# Side-chain swaps in a minibinder against a cupin protein

The starting design is an 85-residue helical minibinder that lays a long loop and its third helix against the target, with helix 1 touching at the edge. The target is a mannose-6-phosphate isomerase-like protein of the cupin superfamily, from Pseudomonadota.

Target sequence: MKASLSELLARIPGAPSPQSPAAERFAQGFSHGSMSVGLYAPAGSDLQQPHRRDELYIIQAGAGELVIAEVRHAFVAGDVFFVGSGVEHRFENFSADFSTWVIFWGPAGGESQT

Starting binder: SEIVRRLLELSRANLALAQQVLRIVQREPGSGEAKAAVAALAVAVRNPIEPPVPEDGTAESDERWVRAAIRSQERLIRDLERELQ

Predicted complex (target, then binder):
């Protein structure tokens, strides 16, 4: 399975809907089992809600900051972030060309470790 | 603006629902009623970047997520109200 960057970017923004009156800045790539891969390219403000599963961000382009549980992390393209299930986070102060791969996996509440 | 007003209306409705769901999850943690309530909230606060999630969470992780959703809606409401000044 392949997710083409140029094809996914061409689908952003998506159409607005009653549940998402601002046009969506996300395109789904592929999934297998619990794992999914997509591309997120927010503009202006990052209005995302807390996620129920563990996730990985792989910065595809641009620069900015990711705030994770009130701790601010600068990023550039190529950087990777882990954000655990339910952890509040938001992208801020990001360049106009910012986009990131988003990978989710595992159960609701995240994978448990002993 | 029309988009900001609609987002504010949705966020206020989602906050009210999330607060109701929190009460159910706390009163009957892990029950079928609590699981159904969490699932309804997940649909209502739909996060476009996260695909649909099986309802396989623990009572603790469900409550943690519901509390995070409440905080997220409260912050969003404050930000959207500021934009309408």

All structures here, and all judgments of whether a swap strengthens, weakens or preserves binding, are computed rather than measured.

In the binder's loop, Ile49 sits among the target's Phe26, Tyr40, His51 and Phe104, while Glu50 hydrogen-bonds to the target backbone at Arg52 and Arg53. Binder Glu55 and Asp62 both form salt bridges with target Arg52. From helix 3, Trp65, Ala68 and Ser72 gather around target Pro50. Each step modifies the best design so far, the current lead, and is compared with it.

1. Glu55Lys, in the binder's loop, lowers predicted affinity. The salt bridge to target Arg52 gives way to a backbone hydrogen bond with target Ala108, and the binder's Asp56 loses its hold on target Pro107 and Ala108. A positive charge is probably unwelcome beside the target's arginines, and Glu55 stays.

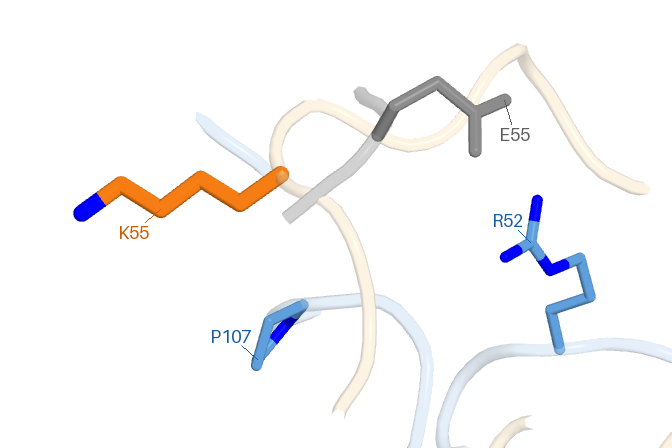
Glu55Lys with target Arg52 and Pro107, showing the old side chain in gray, the new one in orange and target residues in blue. Each close-up shows one of several predicted models, with close polar atoms joined by dashes; a bond that most other predictions lack is treated as absent in the text.

2. Ser72Thr, in helix 3, is predicted to bind better. Serine hydrogen-bonds to target Gln49 and touches Pro50; threonine gives up that bond but rests against both, and binder Leu76 now meets target Leu47. The added methyl seems to improve the fit against this target loop. Thr72 joins the current lead.

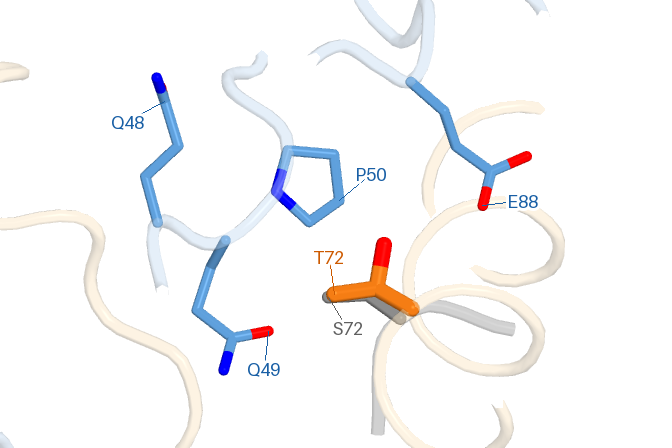
Ser72Thr beside target Gln48, Gln49, Pro50 and Glu88.

3. With Gln73Asn, next along the helix, predicted affinity rises. Either amide hydrogen-bonds to target Gln49, but the shorter one may let the surfaces settle closer. In keeping with that, binder Leu7 reaches target Leu47, binder Arg46 meets target Gln19, and binder Asn47 bonds to the backbone of target Pro50. The swap is kept.

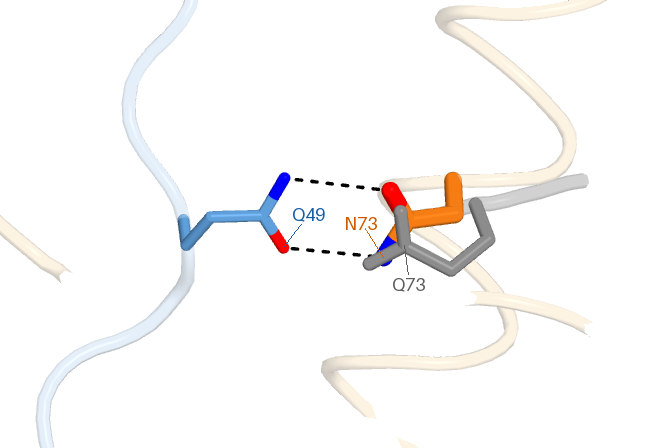
Gln73Asn with target Gln49.

4. Thr72Ser restores the original helix 3 residue and is expected to give a weaker binder. Where threonine lies against target Gln49 and Pro50, serine now only grazes Pro50 and Glu88. This supports the idea that the methyl fills useful space, so Thr72 remains.

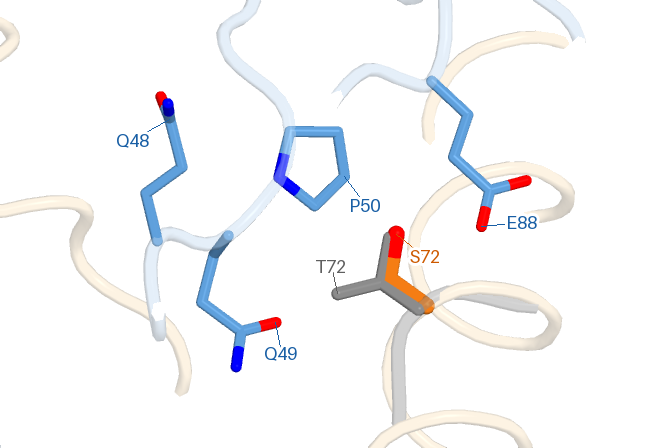
Thr72Ser near target Gln48, Gln49, Pro50 and Glu88.

5. Leu7Arg, in helix 1, leaves predicted affinity about the same. Arginine keeps leucine's contact with target Leu47 but loses Pro21. Its aliphatic stem can probably stand in for leucine at this edge. With no gain, the current lead keeps Leu7.

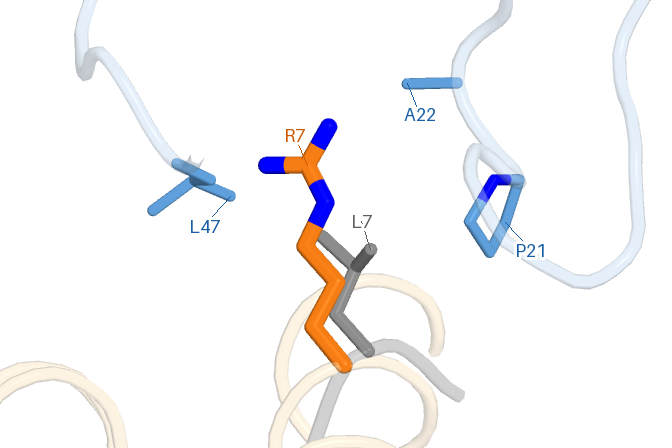
Leu7Arg with target Pro21, Ala22 and Leu47.

6. The loop swap Ile49Val is predicted to be harmless. Valine retains isoleucine's contacts with target Phe26, Tyr40 and Phe104 and also touches Val102. This hydrophobic patch on the target's strands apparently accepts a smaller branched side chain, but the swap is not carried forward.

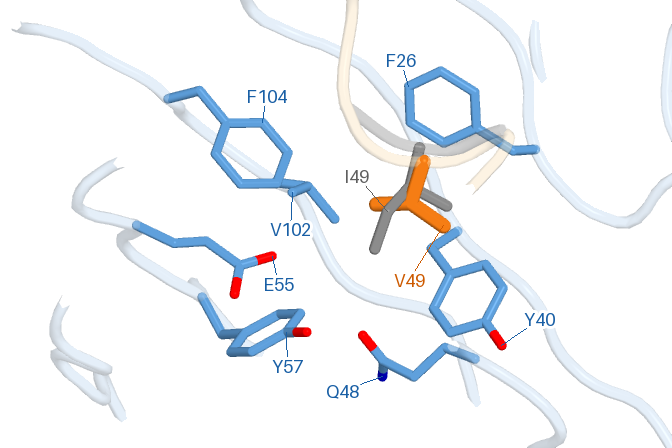
Ile49Val among target residues including Phe26, Tyr40, Val102 and Phe104.

7. Arg46Pro in the loop comes with Ala68Gly and Arg75Gly in helix 3, and predicted affinity falls sharply. Binder Arg46 and Arg75 lose their salt bridges to target Glu24 and Glu88, respectively, and position 68 hardly reaches target Pro50. Helix 1 sheds contacts too. Glycines may loosen the helix and proline may distort the loop, but the damage cannot be assigned to any one swap. All are dropped.

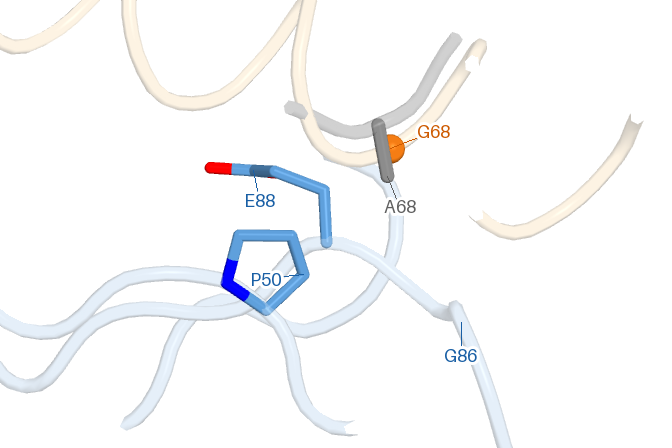
Ala68Gly with target Pro50, Gly86 and Glu88.

8. Arg75Trp, in helix 3, is predicted to bind about as well as the current lead. Tryptophan still leans on target Arg90, removing both the like-charge pairing there and the salt bridge to target Glu88. Those effects may roughly cancel. Arg75 is retained.

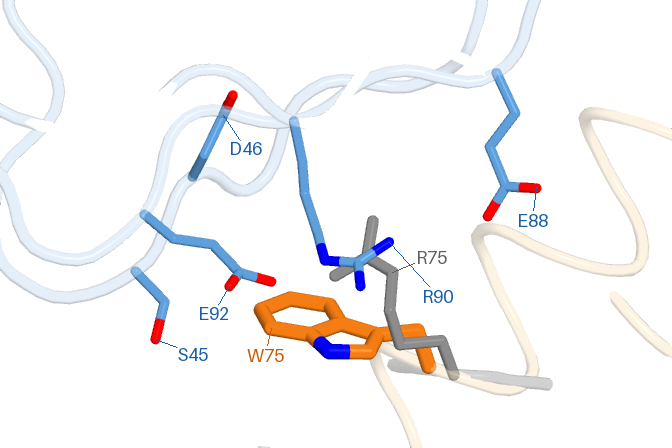
Arg75Trp near target Ser45, Asp46, Glu88, Arg90 and Glu92.

9. Val45Leu in helix 2, Glu50Phe in the loop and Trp65Asp in helix 3 make the design far less likely to bind, by the model. Leucine preserves valine's contact with target Gln49. Phenylalanine still touches target His51 and Phe104 but cannot make glutamate's hydrogen bonds to the target backbone or its salt bridge to target Arg53. Aspartate pairs with target Arg52, yet abandons tryptophan's grip on target Pro50 and Gly86. The losses at binder positions 50 and 65 are the likeliest causes, though this step does not separate them. Nothing is kept.

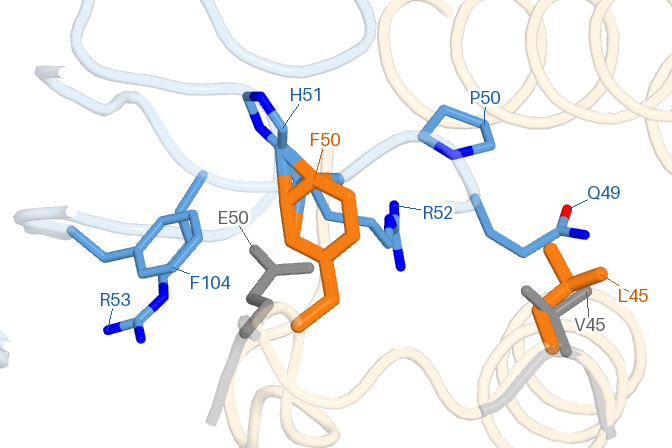
Glu50Phe and Val45Leu with target Gln49 through Arg53 and Phe104.

10. Val53Ala, in the loop, makes little difference to predicted affinity. Alanine stays against target Arg53 and Ala108 but no longer reaches Arg52, which also loses its salt bridge from binder Glu55. Neither contact appears essential here. The current lead is unchanged.

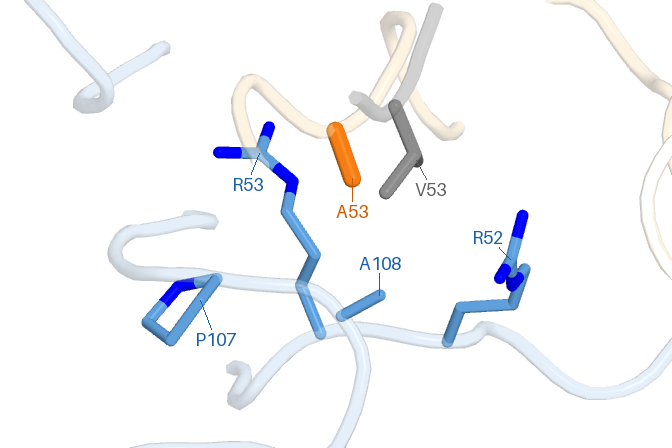
Val53Ala beside target Arg52, Arg53, Pro107 and Ala108.

11. Ile49Arg puts a charge in the loop, and predicted affinity holds steady. Arginine keeps contact with target Phe26 and Tyr40 and loses Phe104, while hydrogen-bonding to target Gln48 and Tyr57 and pairing with the target's own Glu55. These polar partners plausibly repay the cost of bringing a charge into the aromatic patch. Ile49 stays.

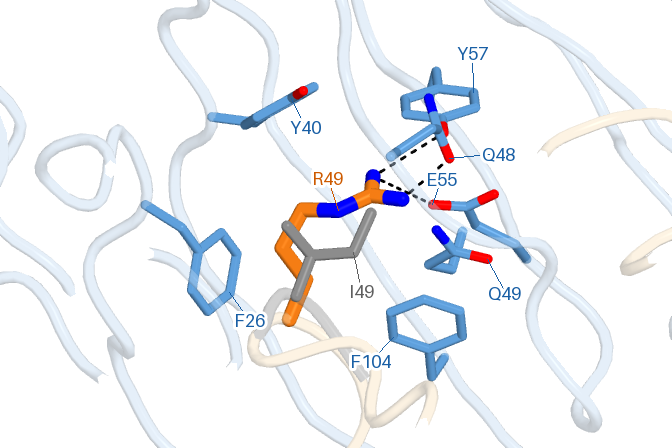
Ile49Arg among target residues including Phe26, Tyr40, Gln48, Glu55 and Tyr57.

12. Pro54Thr, also in the loop, is predicted to be helpful. Proline only brushes target Ala108 and threonine has no lasting target contact, so the side chain's own contacts do not explain the result. Nearby, binder Pro52 gains a backbone hydrogen bond to target Arg53, and binder Glu55 takes over from Glu50 as that arginine's salt-bridge partner while bonding to the backbone of target Ala108. Removing proline's constraint may let the loop settle differently. Thr54 is carried forward.

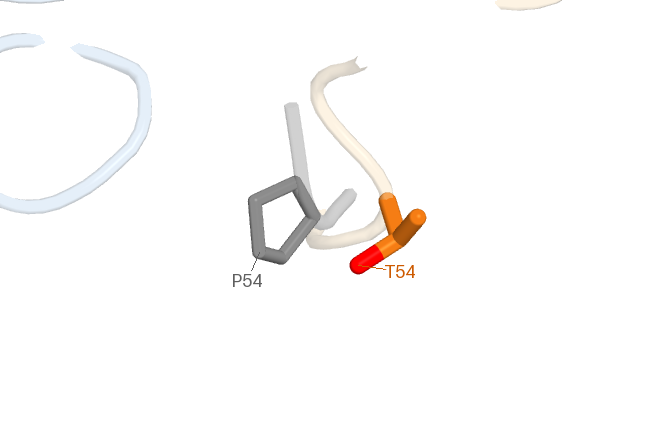
Pro54Thr, with no target residue close enough to be drawn.

13. After Pro51Leu, in the same loop, the design is expected to be an equally strong binder. Leucine keeps proline's contact with target Ser36 and loses Phe104, while binder Ile49 gains target Val102. The trade looks even, and Pro51 remains.

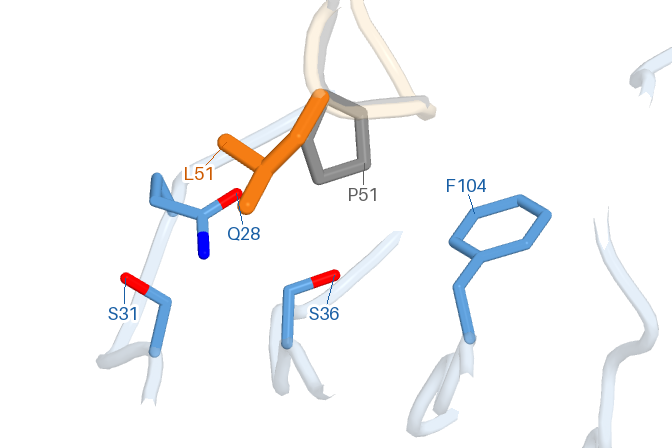
Pro51Leu with target Gln28, Ser31, Ser36 and Phe104.

14. Arg46Ala, Asn47His and Pro48Ile rewrite the start of the loop with no real change in predicted affinity. Binder Arg46 is only skimming target Gln19 by now, so alanine has little to lose. Position 47 moves from target His51 to Ser20, and position 48 from target Glu24 to Ala22 and Ala23. The stretch seems adaptable, although opposing effects could be hidden within the group. The swaps are set aside.

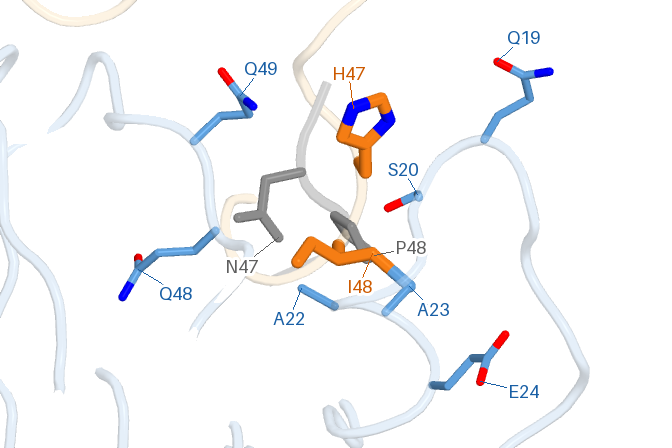
Pro48Ile and Asn47His near target residues including Ser20, Ala22, Ala23 and Glu24.

15. Glu55Asp in the loop, with Ala69Val and Leu80His in helix 3, is expected to give a stronger binder. Aspartate preserves the salt bridge to target Arg53 and the hydrogen bond to the backbone of target Ala108. Valine sits against target Pro50, which alanine scarcely reaches, and histidine just grazes target Leu47, where leucine has no stable contact. Fuller packing around Pro50 is an attractive explanation, but no swap is tested alone. All three enter the current lead.

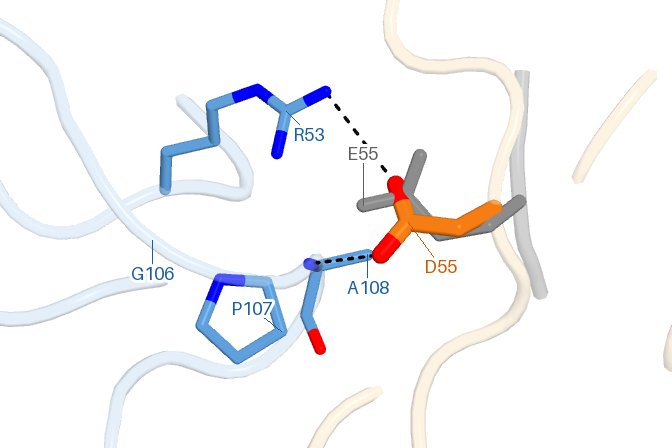
Glu55Asp with target Arg53, Gly106, Pro107 and Ala108.

16. Trp65Asn, in helix 3, is predicted to be harmful. The indole spans target Pro50, His51, Arg52 and Gly86 and hydrogen-bonds to the Pro50 backbone, whereas asparagine touches only Arg52. A small polar side chain apparently cannot replace a broad ring with a well-placed donor, which also fits the aspartate in step 9. Trp65 stays.

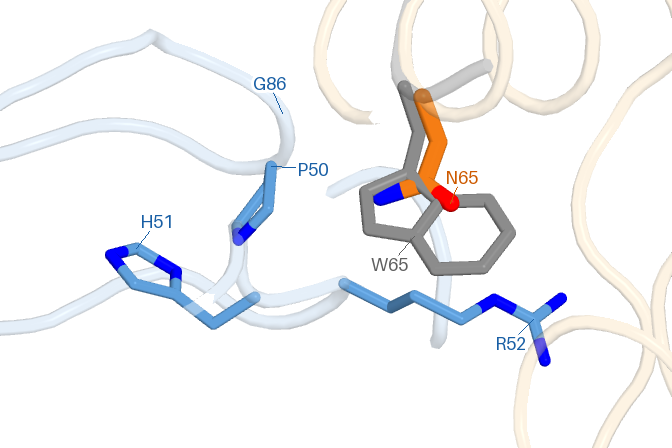
Trp65Asn beside target Pro50, His51, Arg52 and Gly86.

17. Arg6Met, in helix 1, leaves the design about as likely to bind, by the model. Both side chains lie against target Pro21, suggesting that this contact uses the aliphatic chain and has little need of the charge. The current lead keeps Arg6.

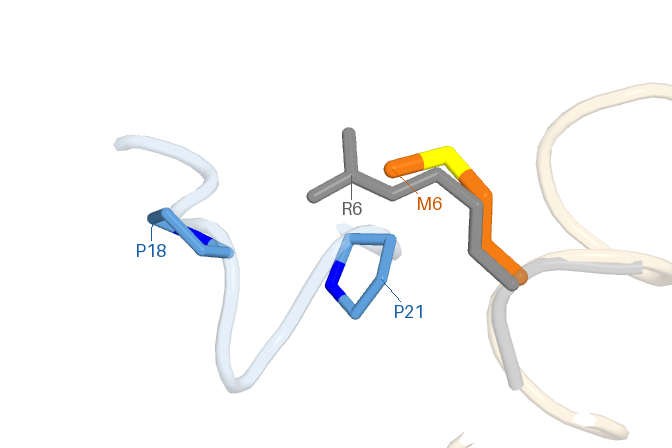
Arg6Met with target Pro18 and Pro21.

18. Glu50Asn in the loop, together with Asp62Thr and Arg64Gln in helix 3, is predicted to bind worse. Asparagine keeps only target His51, losing glutamate's hydrogen bonds to the backbone of target Arg52 and Arg53. Threonine forfeits the salt bridge to target Arg52, and glutamine lacks arginine's bonds to the backbone of target Ser85 and Gly109. Each swap removes polar contacts, so any could contribute, and none is kept.

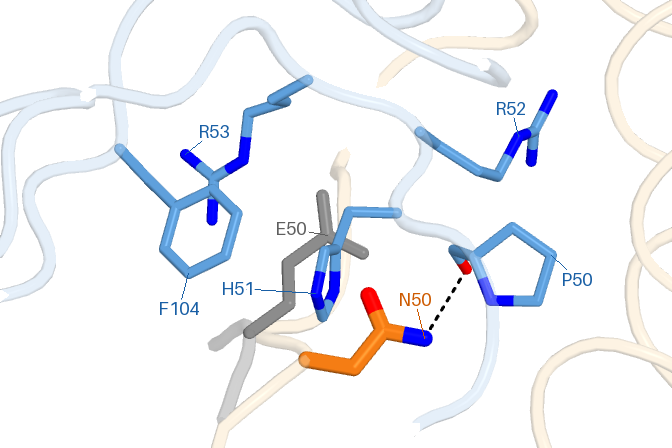
Glu50Asn with target Pro50, His51, Arg52, Arg53 and Phe104.

The best design overall comes from step 15 and carries Pro54Thr, Glu55Asp, Ala69Val, Ser72Thr, Gln73Asn and Leu80His. It is predicted to bind far better than the start, and its interface is modelled with confidence.

Final binder: SEIVRRLLELSRANLALAQQVLRIVQREPGSGEAKAAVAALAVAVRNPIEPPVTDDGTAESDERWVRAVIRTNERLIRDHERELQ

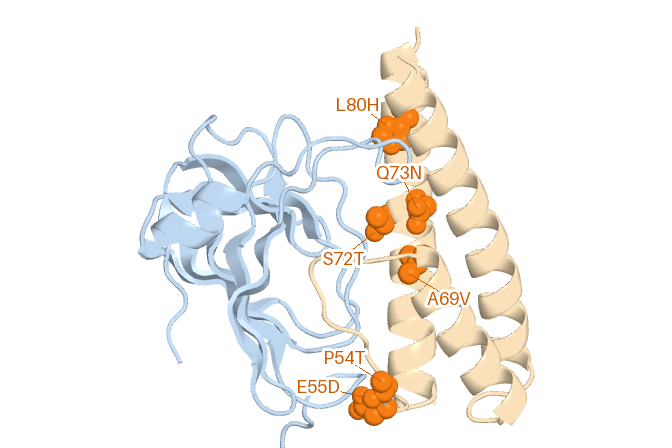
The whole final complex, with the target in pale blue, the binder in pale orange and side chains that differ from the start as orange spheres.

Against this target, the predictions favor a binder that closely fits the target loop from Gln49 to Arg53. On binder helix 3, that means tryptophan at 65, threonine over serine at 72 and the shorter amide at 73, each supported by a single swap. Valine at 69 suits the same surface, though it is tested only in combination.

Near the target's Arg52 and Arg53, the predictions favor acidic binder residues at 50, 55 and 62, with the evidence for 50 and 62 coming from grouped swaps. They also prefer threonine to proline at 54. Binder position 49 covers the target's aromatic patch about equally well with a branched hydrophobic residue or an arginine that finds polar partners, and positions 6, 7, 51, 53 and 75 allow some variation.

The predictions argue against lysine at binder position 55 and small polar residues at 65. With less certainty about the individual causes, they also disfavor giving up Glu50's hydrogen bonds to the target backbone, or combining glycines in helix 3 with a proline at 46.